User: The target is shikimate kinase from Salinispora arenicola, and the binder is a nanobody.

Target sequence: MAPVCVLVGPPGSGKTTVGQALAELLGVEFRDTDLDVEATAGKPISEIFIDEGEAHFRALEREAVAAQLASATGVLALGGGAVLAEQTRAALVGHTVVYLSVELPDAVRRVGLGAGRPLLAVNPRATLKHLLDQRRPYYAAVATATVVTDGRTPEQLAVEVAALLAA

Starting nanobody: DVQLVESGGGLVQPGGSLRLSCVASGFTVSNYTMGWVRQAPGKGLEWVSEINVEDIKLYADSVKGRFAISRDNAKNTLYLQMNRLKPEDTAVYYCARGEPSGFSFGYAGQGTQVTVSS

Structure prediction before any mutation:
């Protein structure tokens, strides 16, 4: 079995809210790989990072993506960093993948503030835009369709994505 | 405690080179996405480069071909080799560790000043 739609995109692109609205519109399940990783680990992703590190989290993420691509039947949202893994990009070949594109995502709150935090005065939207520009090729490479999300509601976007799936 | 200590900045003429170092403690650099960001006088923070857990290296267009990011896992140290420096590269450079989102950095050091001037 395979998902009817895989949603990819950066933080703030609305993968969860659009995905839930789309799943409701289509009458199917909604799954989110970040939630699957947390369920498997029994703790939040932030704690996985602290306890085991990013490399371990990325391994869990790759496995969650592979498992859900093999078993999920509804709408599947991938974590924002998932497409950076070559294994995940290869696994997406042949799937219907919609890239939820955003130009000005919501400001990302800094997590795990420790020593050496003089950066609170910096403009995180400008930094995020730069990172987004560097990551765009990875999203574009896996996408079968791209939907610009700026200025639109999750319900409006769900209708647009549903129309793309029907074509 | 997570700490990042940058060094290697200084005053250099246009066309010159510098190598920045960032010694990490409290975590292993190879287990995290690590990066360099910079802040020019009166400007916002600009992402410069990063290296992820799979050793994929990415660069801002403004530095691509001139800067090289690397790490020495035995020394738990991140490096930024900066060649053919321009006045536009003048900034405080910060070493940073990535966050779970993959789109921001959660920890940064105090920074090291790089000044490119005749």

What does the site look like?

Reply: It combines helices and loops, with hydrophobic target residues such as F49, L84 and L131 among charged ones such as E54, R62 and R135. Numbering is sequential along each chain, without an antibody scheme. All structures and binding outcomes here are computed, with no experiment behind them.

User: Each round mutates the best design so far, the parent sequence. Tell me if Y32D with P100M compromises binding.

Reply: Binder Y32 lies in CDR1 and P100 in CDR3, two of the binding loops. Their contacts are unknown because the starting nanobody cannot be placed reliably. Yes, predicted binding is compromised. The variant's placement is also uncertain, and neither mutation can be singled out.

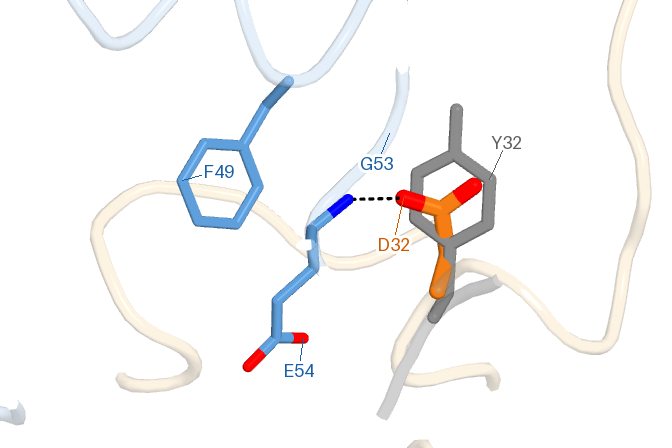
Y32D near target F49, G53 and E54, with the old side chain gray, the new one orange and target residues blue. Here and below, any dashes link polar atoms that lie close in one sampled model; only those that persist from model to model count as bonds in the text.

User: Is binding lower or higher after P100A alone?

Reply: This trades a rigid proline, whose partners are uncertain, for alanine. Predicted binding is essentially the same, and the parent sequence stays. There is still no dependable pose to interpret.

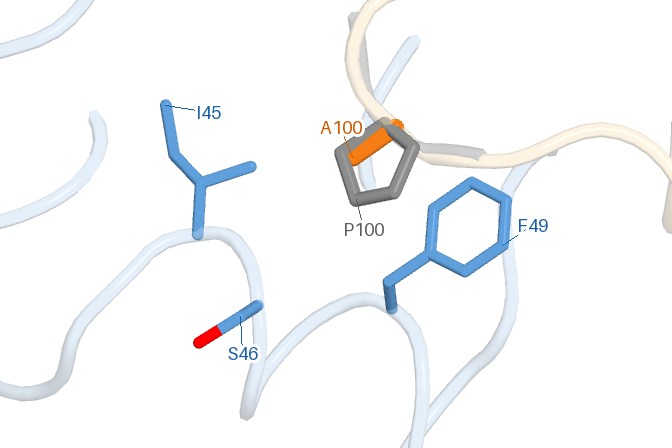
P100A beside target I45, S46 and F49.

User: Where does S104T stand relative to the parent sequence?

Reply: Binder S104, in CDR3, has no assignable contacts. The variant is predicted to be level with the parent sequence and is not kept. Threonine retains the hydroxyl and adds a methyl group, but the pose remains unsettled.

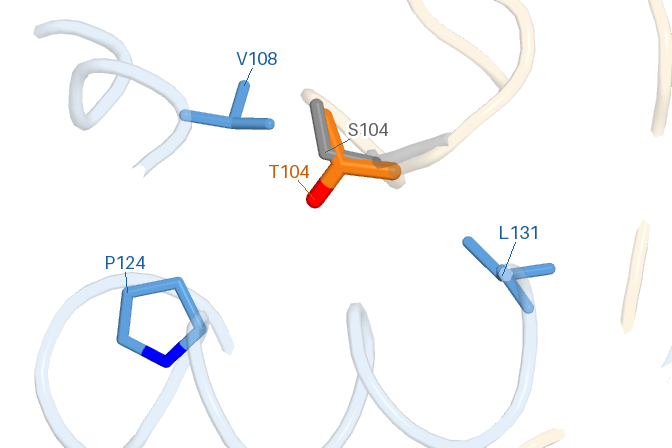
S104T with target V108, P124 and L131.

User: Does F105D compromise binding?

Reply: It replaces a CDR3 aromatic ring, whose neighbors are unclear, with a short acidic side chain. Yes, binding is predicted to weaken. Losing hydrophobic surface or adding charge could be responsible, but no trustworthy contacts decide the matter.

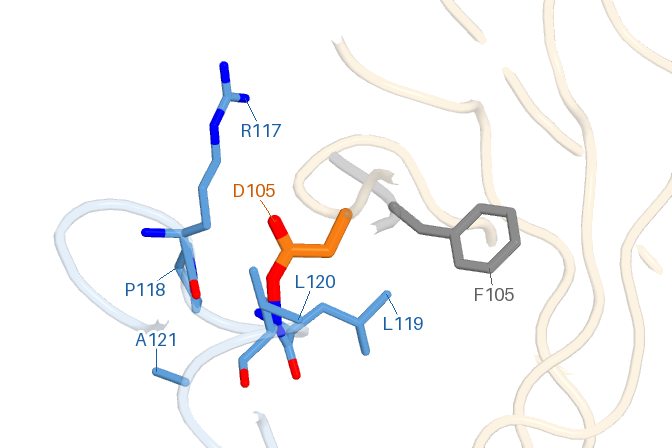
F105D alongside target residues R117 through A121.

User: Is binding lower or higher with E99L?

Reply: Binder E99 is a charged CDR3 residue, again without known partners. Computed binding hardly differs, so glutamate stays. A hydrophobic side chain here leaves the nanobody's placement unresolved.

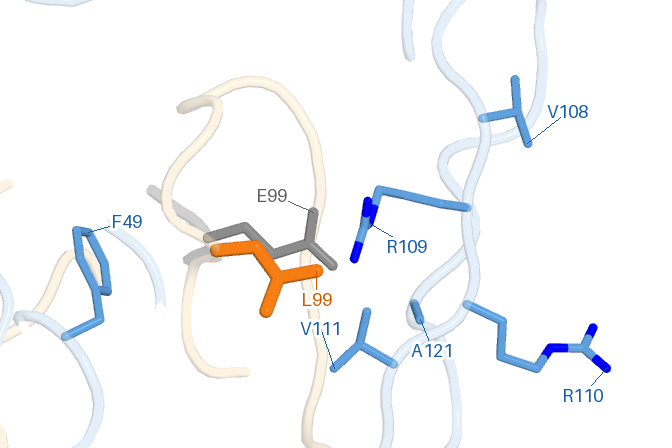
E99L with target F49, V108, R109, R110, V111 and A121.

User: Where does F105Y stand against the parent sequence?

Reply: This adds a hydroxyl to binder F105, whose contacts are undefined. The variant comes out ahead in predicted binding and becomes the parent sequence. Y105 rests against target L120. Since aspartate fares worse, the position may suit an aromatic ring with a polar tip more than polarity alone.

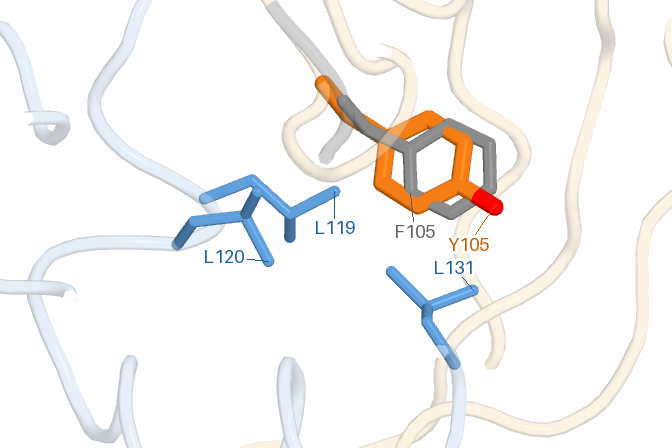
F105Y near target L119, L120 and L131.

User: Tell me if I56L compromises binding.

Reply: Binder I56, in CDR2, only grazes target L84 and Y138. The mutation greatly strengthens predicted binding and is carried forward. L56 packs against both residues, and binder D61 gains a hydrogen bond to target Q134. Leucine is the same size as isoleucine but branches farther from the backbone, which probably fits this hydrophobic patch better.

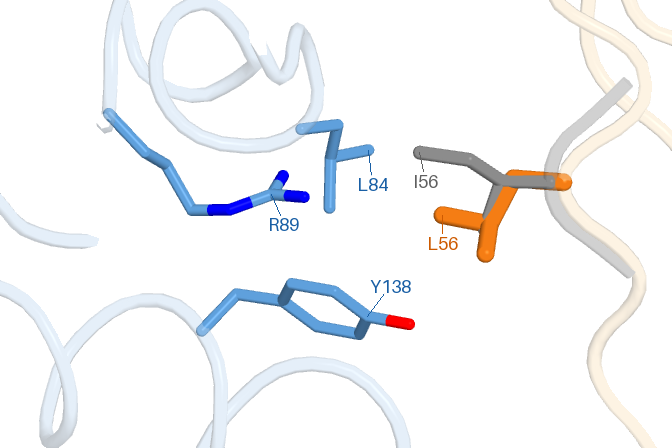
I56L beside target L84, R89 and Y138.

User: Is binding lower or higher after Y105K with G106F?

Reply: In the current parent sequence, binder Y105 lightly brushes target A121, V122 and L131, while G106 just reaches target P118. Predicted binding is lower. K105 grazes target L120, F106 sits against target A121, and the pose shifts. Binder P100 gains packing on target S46, but G102 loses its backbone hydrogen bond to target R135, and F103 loses its packing on target P10 and P11. Those losses may outweigh the gains, though neither mutation is isolated.

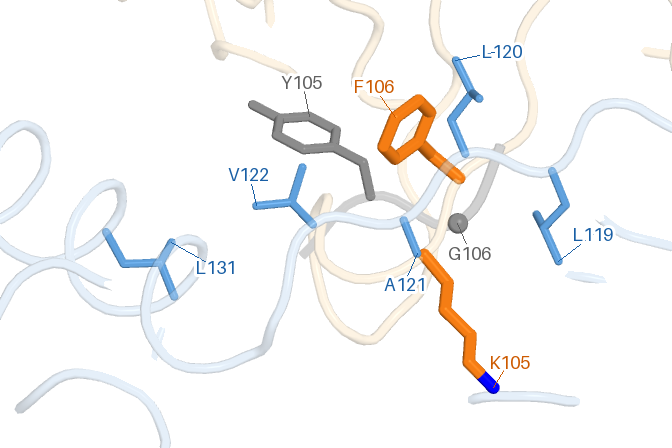
Y105K and G106F with target L119 through V122 and L131.

User: Where does P100A stand when made on this parent sequence?

Reply: Binder P100 now lies against target I45 and F49. The variant is level in predicted binding, so proline stays. Alanine keeps the F49 contact, suggesting that the proline ring and its contact with I45 add little.

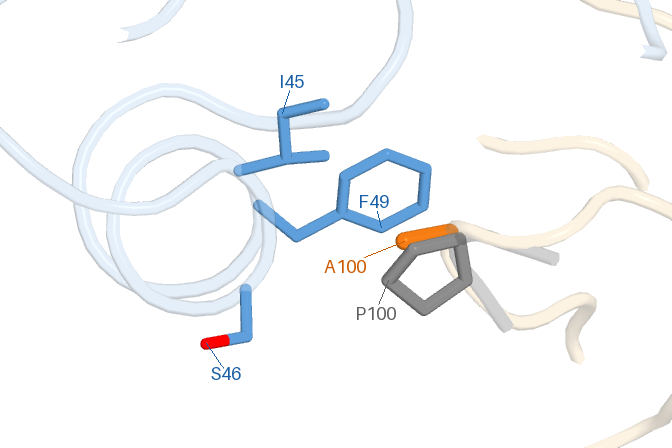
P100A near target I45, S46 and F49.

User: Do V53Y and G98L together compromise binding?

Reply: Binder V53, in CDR2, nestles against target E54, A55 and R58, and G98, in CDR3, skims target F49. Yes, predicted binding falls sharply. Y53 keeps the same partners, while L98 makes only faint contact with target F49 and R135. The binder's own E54 loses its salt bridge to target R62 and its packing on A85, and binder L56 loses its packing on target L84. Extra bulk at either position may unseat CDR2.

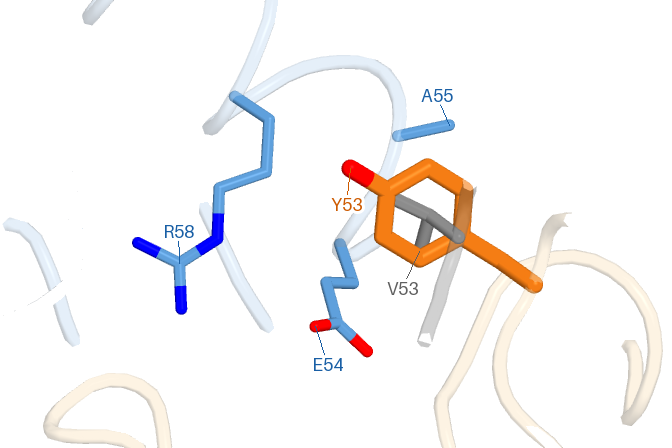
V53Y beside target E54, A55 and R58.

User: Is binding lower or higher after P100Y with S101Y?

Reply: Binder P100 packs against target I45 and F49, and S101 scarcely reaches target P11. Modelled binding is about the same, and the pair is not kept. Y101 presses on P11, hydrogen-bonds to target D34 and makes a backbone hydrogen bond to target R135. However, Y100 only brushes I45 and F49, and binder Y32 loses its packing on F49. The gains and losses plausibly cancel.

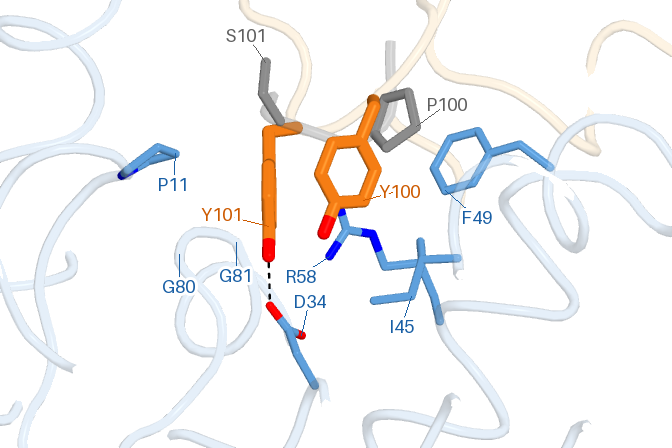
S101Y and P100Y with target P11, D34, I45, F49 and R58.

User: Where does L56V stand relative to the parent sequence?

Reply: Binder L56 sits against target L84 and Y138. The variant is predicted to fall far behind. V56 retains only a glancing contact with Y138, and packing is also lost between binder L45 and target V122, and between binder L58 and target Q134. Valine is shorter and, like isoleucine, branches next to the backbone, so this patch seems to need leucine's reach and shape.

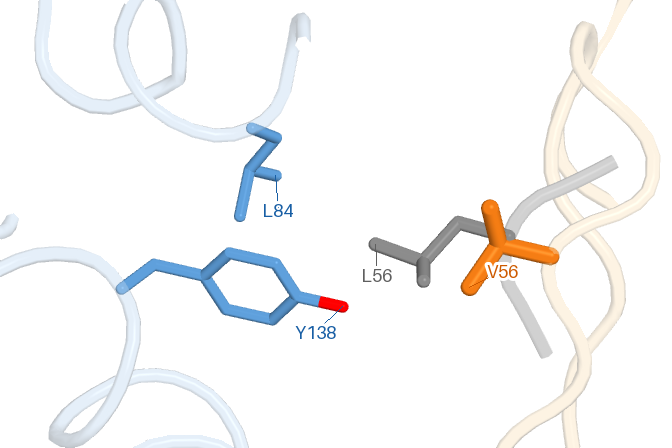
L56V near target L84 and Y138.

User: Tell me if Y32R compromises binding.

Reply: Binder Y32 hydrogen-bonds to the backbone of target F49 and lies against F49, G53 and E54. Yes, predicted binding suffers severely. R32 keeps only the packing on F49. Binder N31 gains packing on target G53 and hydrogen bonds to the backbones of E52 and A55, but loses its backbone-to-backbone bond with A55. A flexible, charged arginine probably cannot replace the flat ring on this surface.

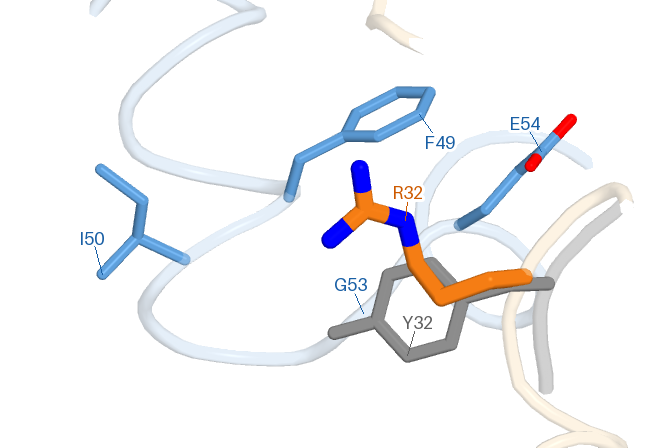
Y32R with target F49, I50, G53 and E54.

User: Is binding lower or higher after Y105L?

Reply: Binder Y105 makes light contact with target A121, V122 and L131. Binding is predicted to be lower. L105 instead skims target G112 and L120. Tyrosine again appears preferable, although such marginal contacts do not explain why.

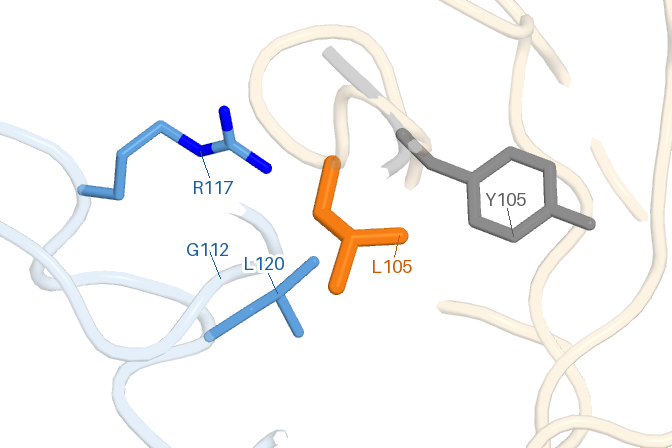
Y105L near target G112, R117 and L120, with the old binder laid onto the new pose.

User: How does G106W stand against the parent sequence?

Reply: Binder G106 has just a slight contact with target P118. The variant trails in predicted binding. W106 packs against target L119, and binder Y105 gains packing on target L131, so the contacts do not account for the decline. Glycine's backbone freedom may matter to CDR3, which would also fit the round containing G106F.

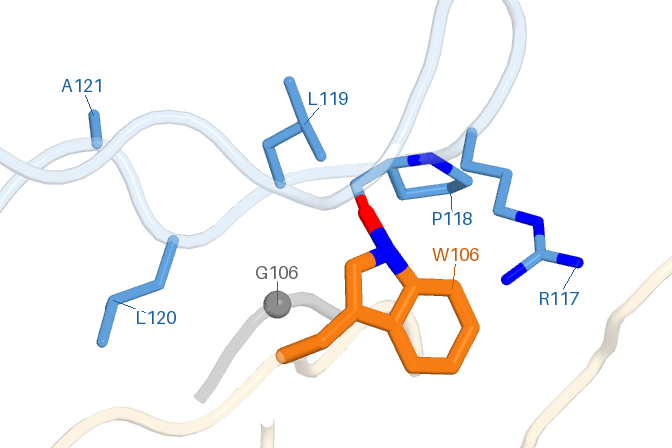
G106W alongside target residues R117 through A121.

User: Does P100A with F103L compromise binding?

Reply: Binder P100 rests on target I45 and F49, while F103, also in CDR3, contacts target P10, P11, L128, L131, L132 and R135. The pair strengthens predicted binding, and both mutations are kept. A100 packs against target S46 and F49. L103 sits against target P11 and L128 and makes a backbone hydrogen bond to target N123. Because P100A alone changes little, F103L likely drives the gain, though it may need the alanine. The smaller leucine may let the loop settle into a better position despite touching less of the target.

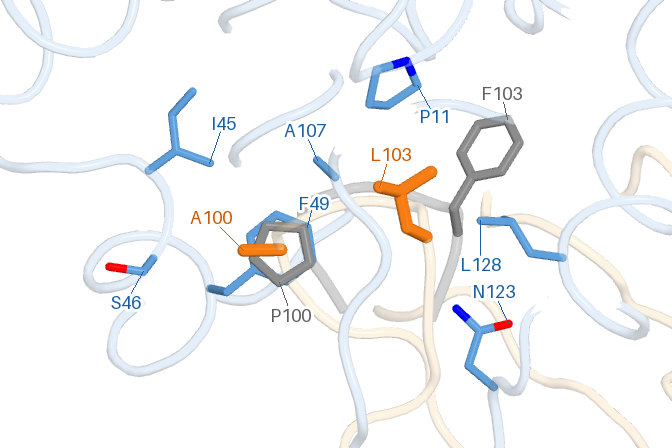
F103L and P100A with target P11, I45, S46, F49, N123 and L128.

User: Is binding lower or higher after Y32F?

Reply: Binder Y32 now packs against target F49 and G53 and hydrogen-bonds to the F49 backbone. Predicted binding is essentially unchanged, so tyrosine stays. F32 loses the hydrogen bond but keeps both packing contacts. Taken with Y32R, this suggests that the ring matters more than the hydroxyl.

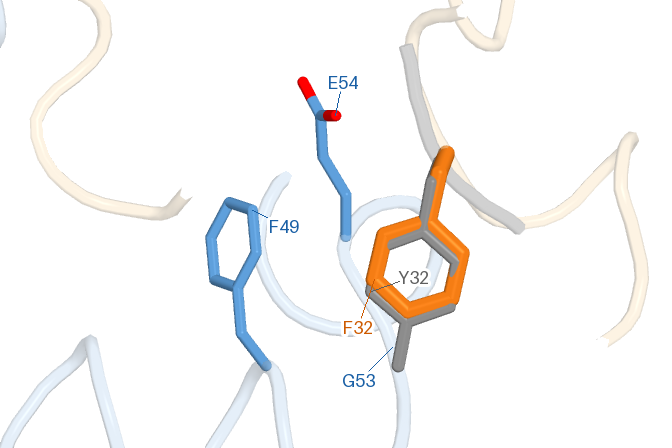
Y32F beside target F49, G53 and E54.

User: Which design is best overall?

Reply: The nanobody carrying I56L, P100A, F103L and F105Y. It is predicted to bind far better than the starting design, with a confidently modelled interface.

Final sequence: DVQLVESGGGLVQPGGSLRLSCVASGFTVSNYTMGWVRQAPGKGLEWVSEINVEDLKLYADSVKGRFAISRDNAKNTLYLQMNRLKPEDTAVYYCARGEASGLSYGYAGQGTQVTVSS

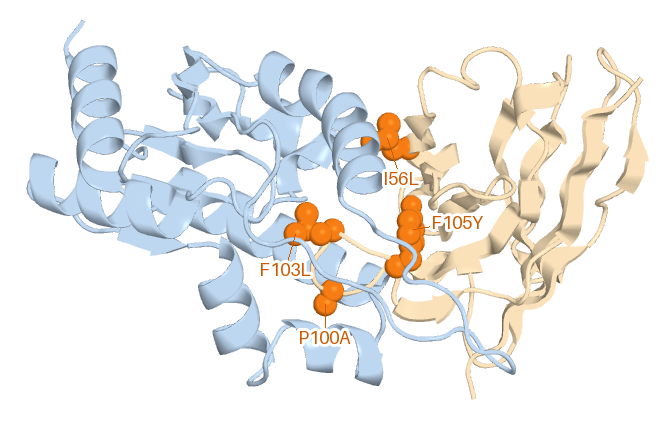
The final complex, with the target pale blue, the binder pale orange and side chains that differ from the start as orange spheres.

User: What does this target want from a binder?

Reply: The predictions favor a close fit of shape. That means leucine at binder position 56 against target L84 and Y138, and an aromatic ring at 32 against target F49 and G53. In CDR3, they favor leucine at 103 against target P11 and L128, alongside alanine at the fairly tolerant position 100, and tyrosine at 105, which ends up against target V122.

Polar and framework contacts complete the modelled interface. Binder E50 and E54 form salt bridges with target R135 and R62, respectively, and binder N31 and T33 hydrogen-bond to target E54. Binder W47 lies along target T127, H130, L131 and Q134, while binder D61 and K64 hydrogen-bond to Q134. No round mutates these binder residues, so their individual importance is untested.

The predictions disfavor valine or isoleucine at 56, arginine at 32, aspartate or leucine at 105, tryptophan in place of G106, and added bulk at 53 and 98 together. They favor side chains that fit their own patch while preserving the contacts around it.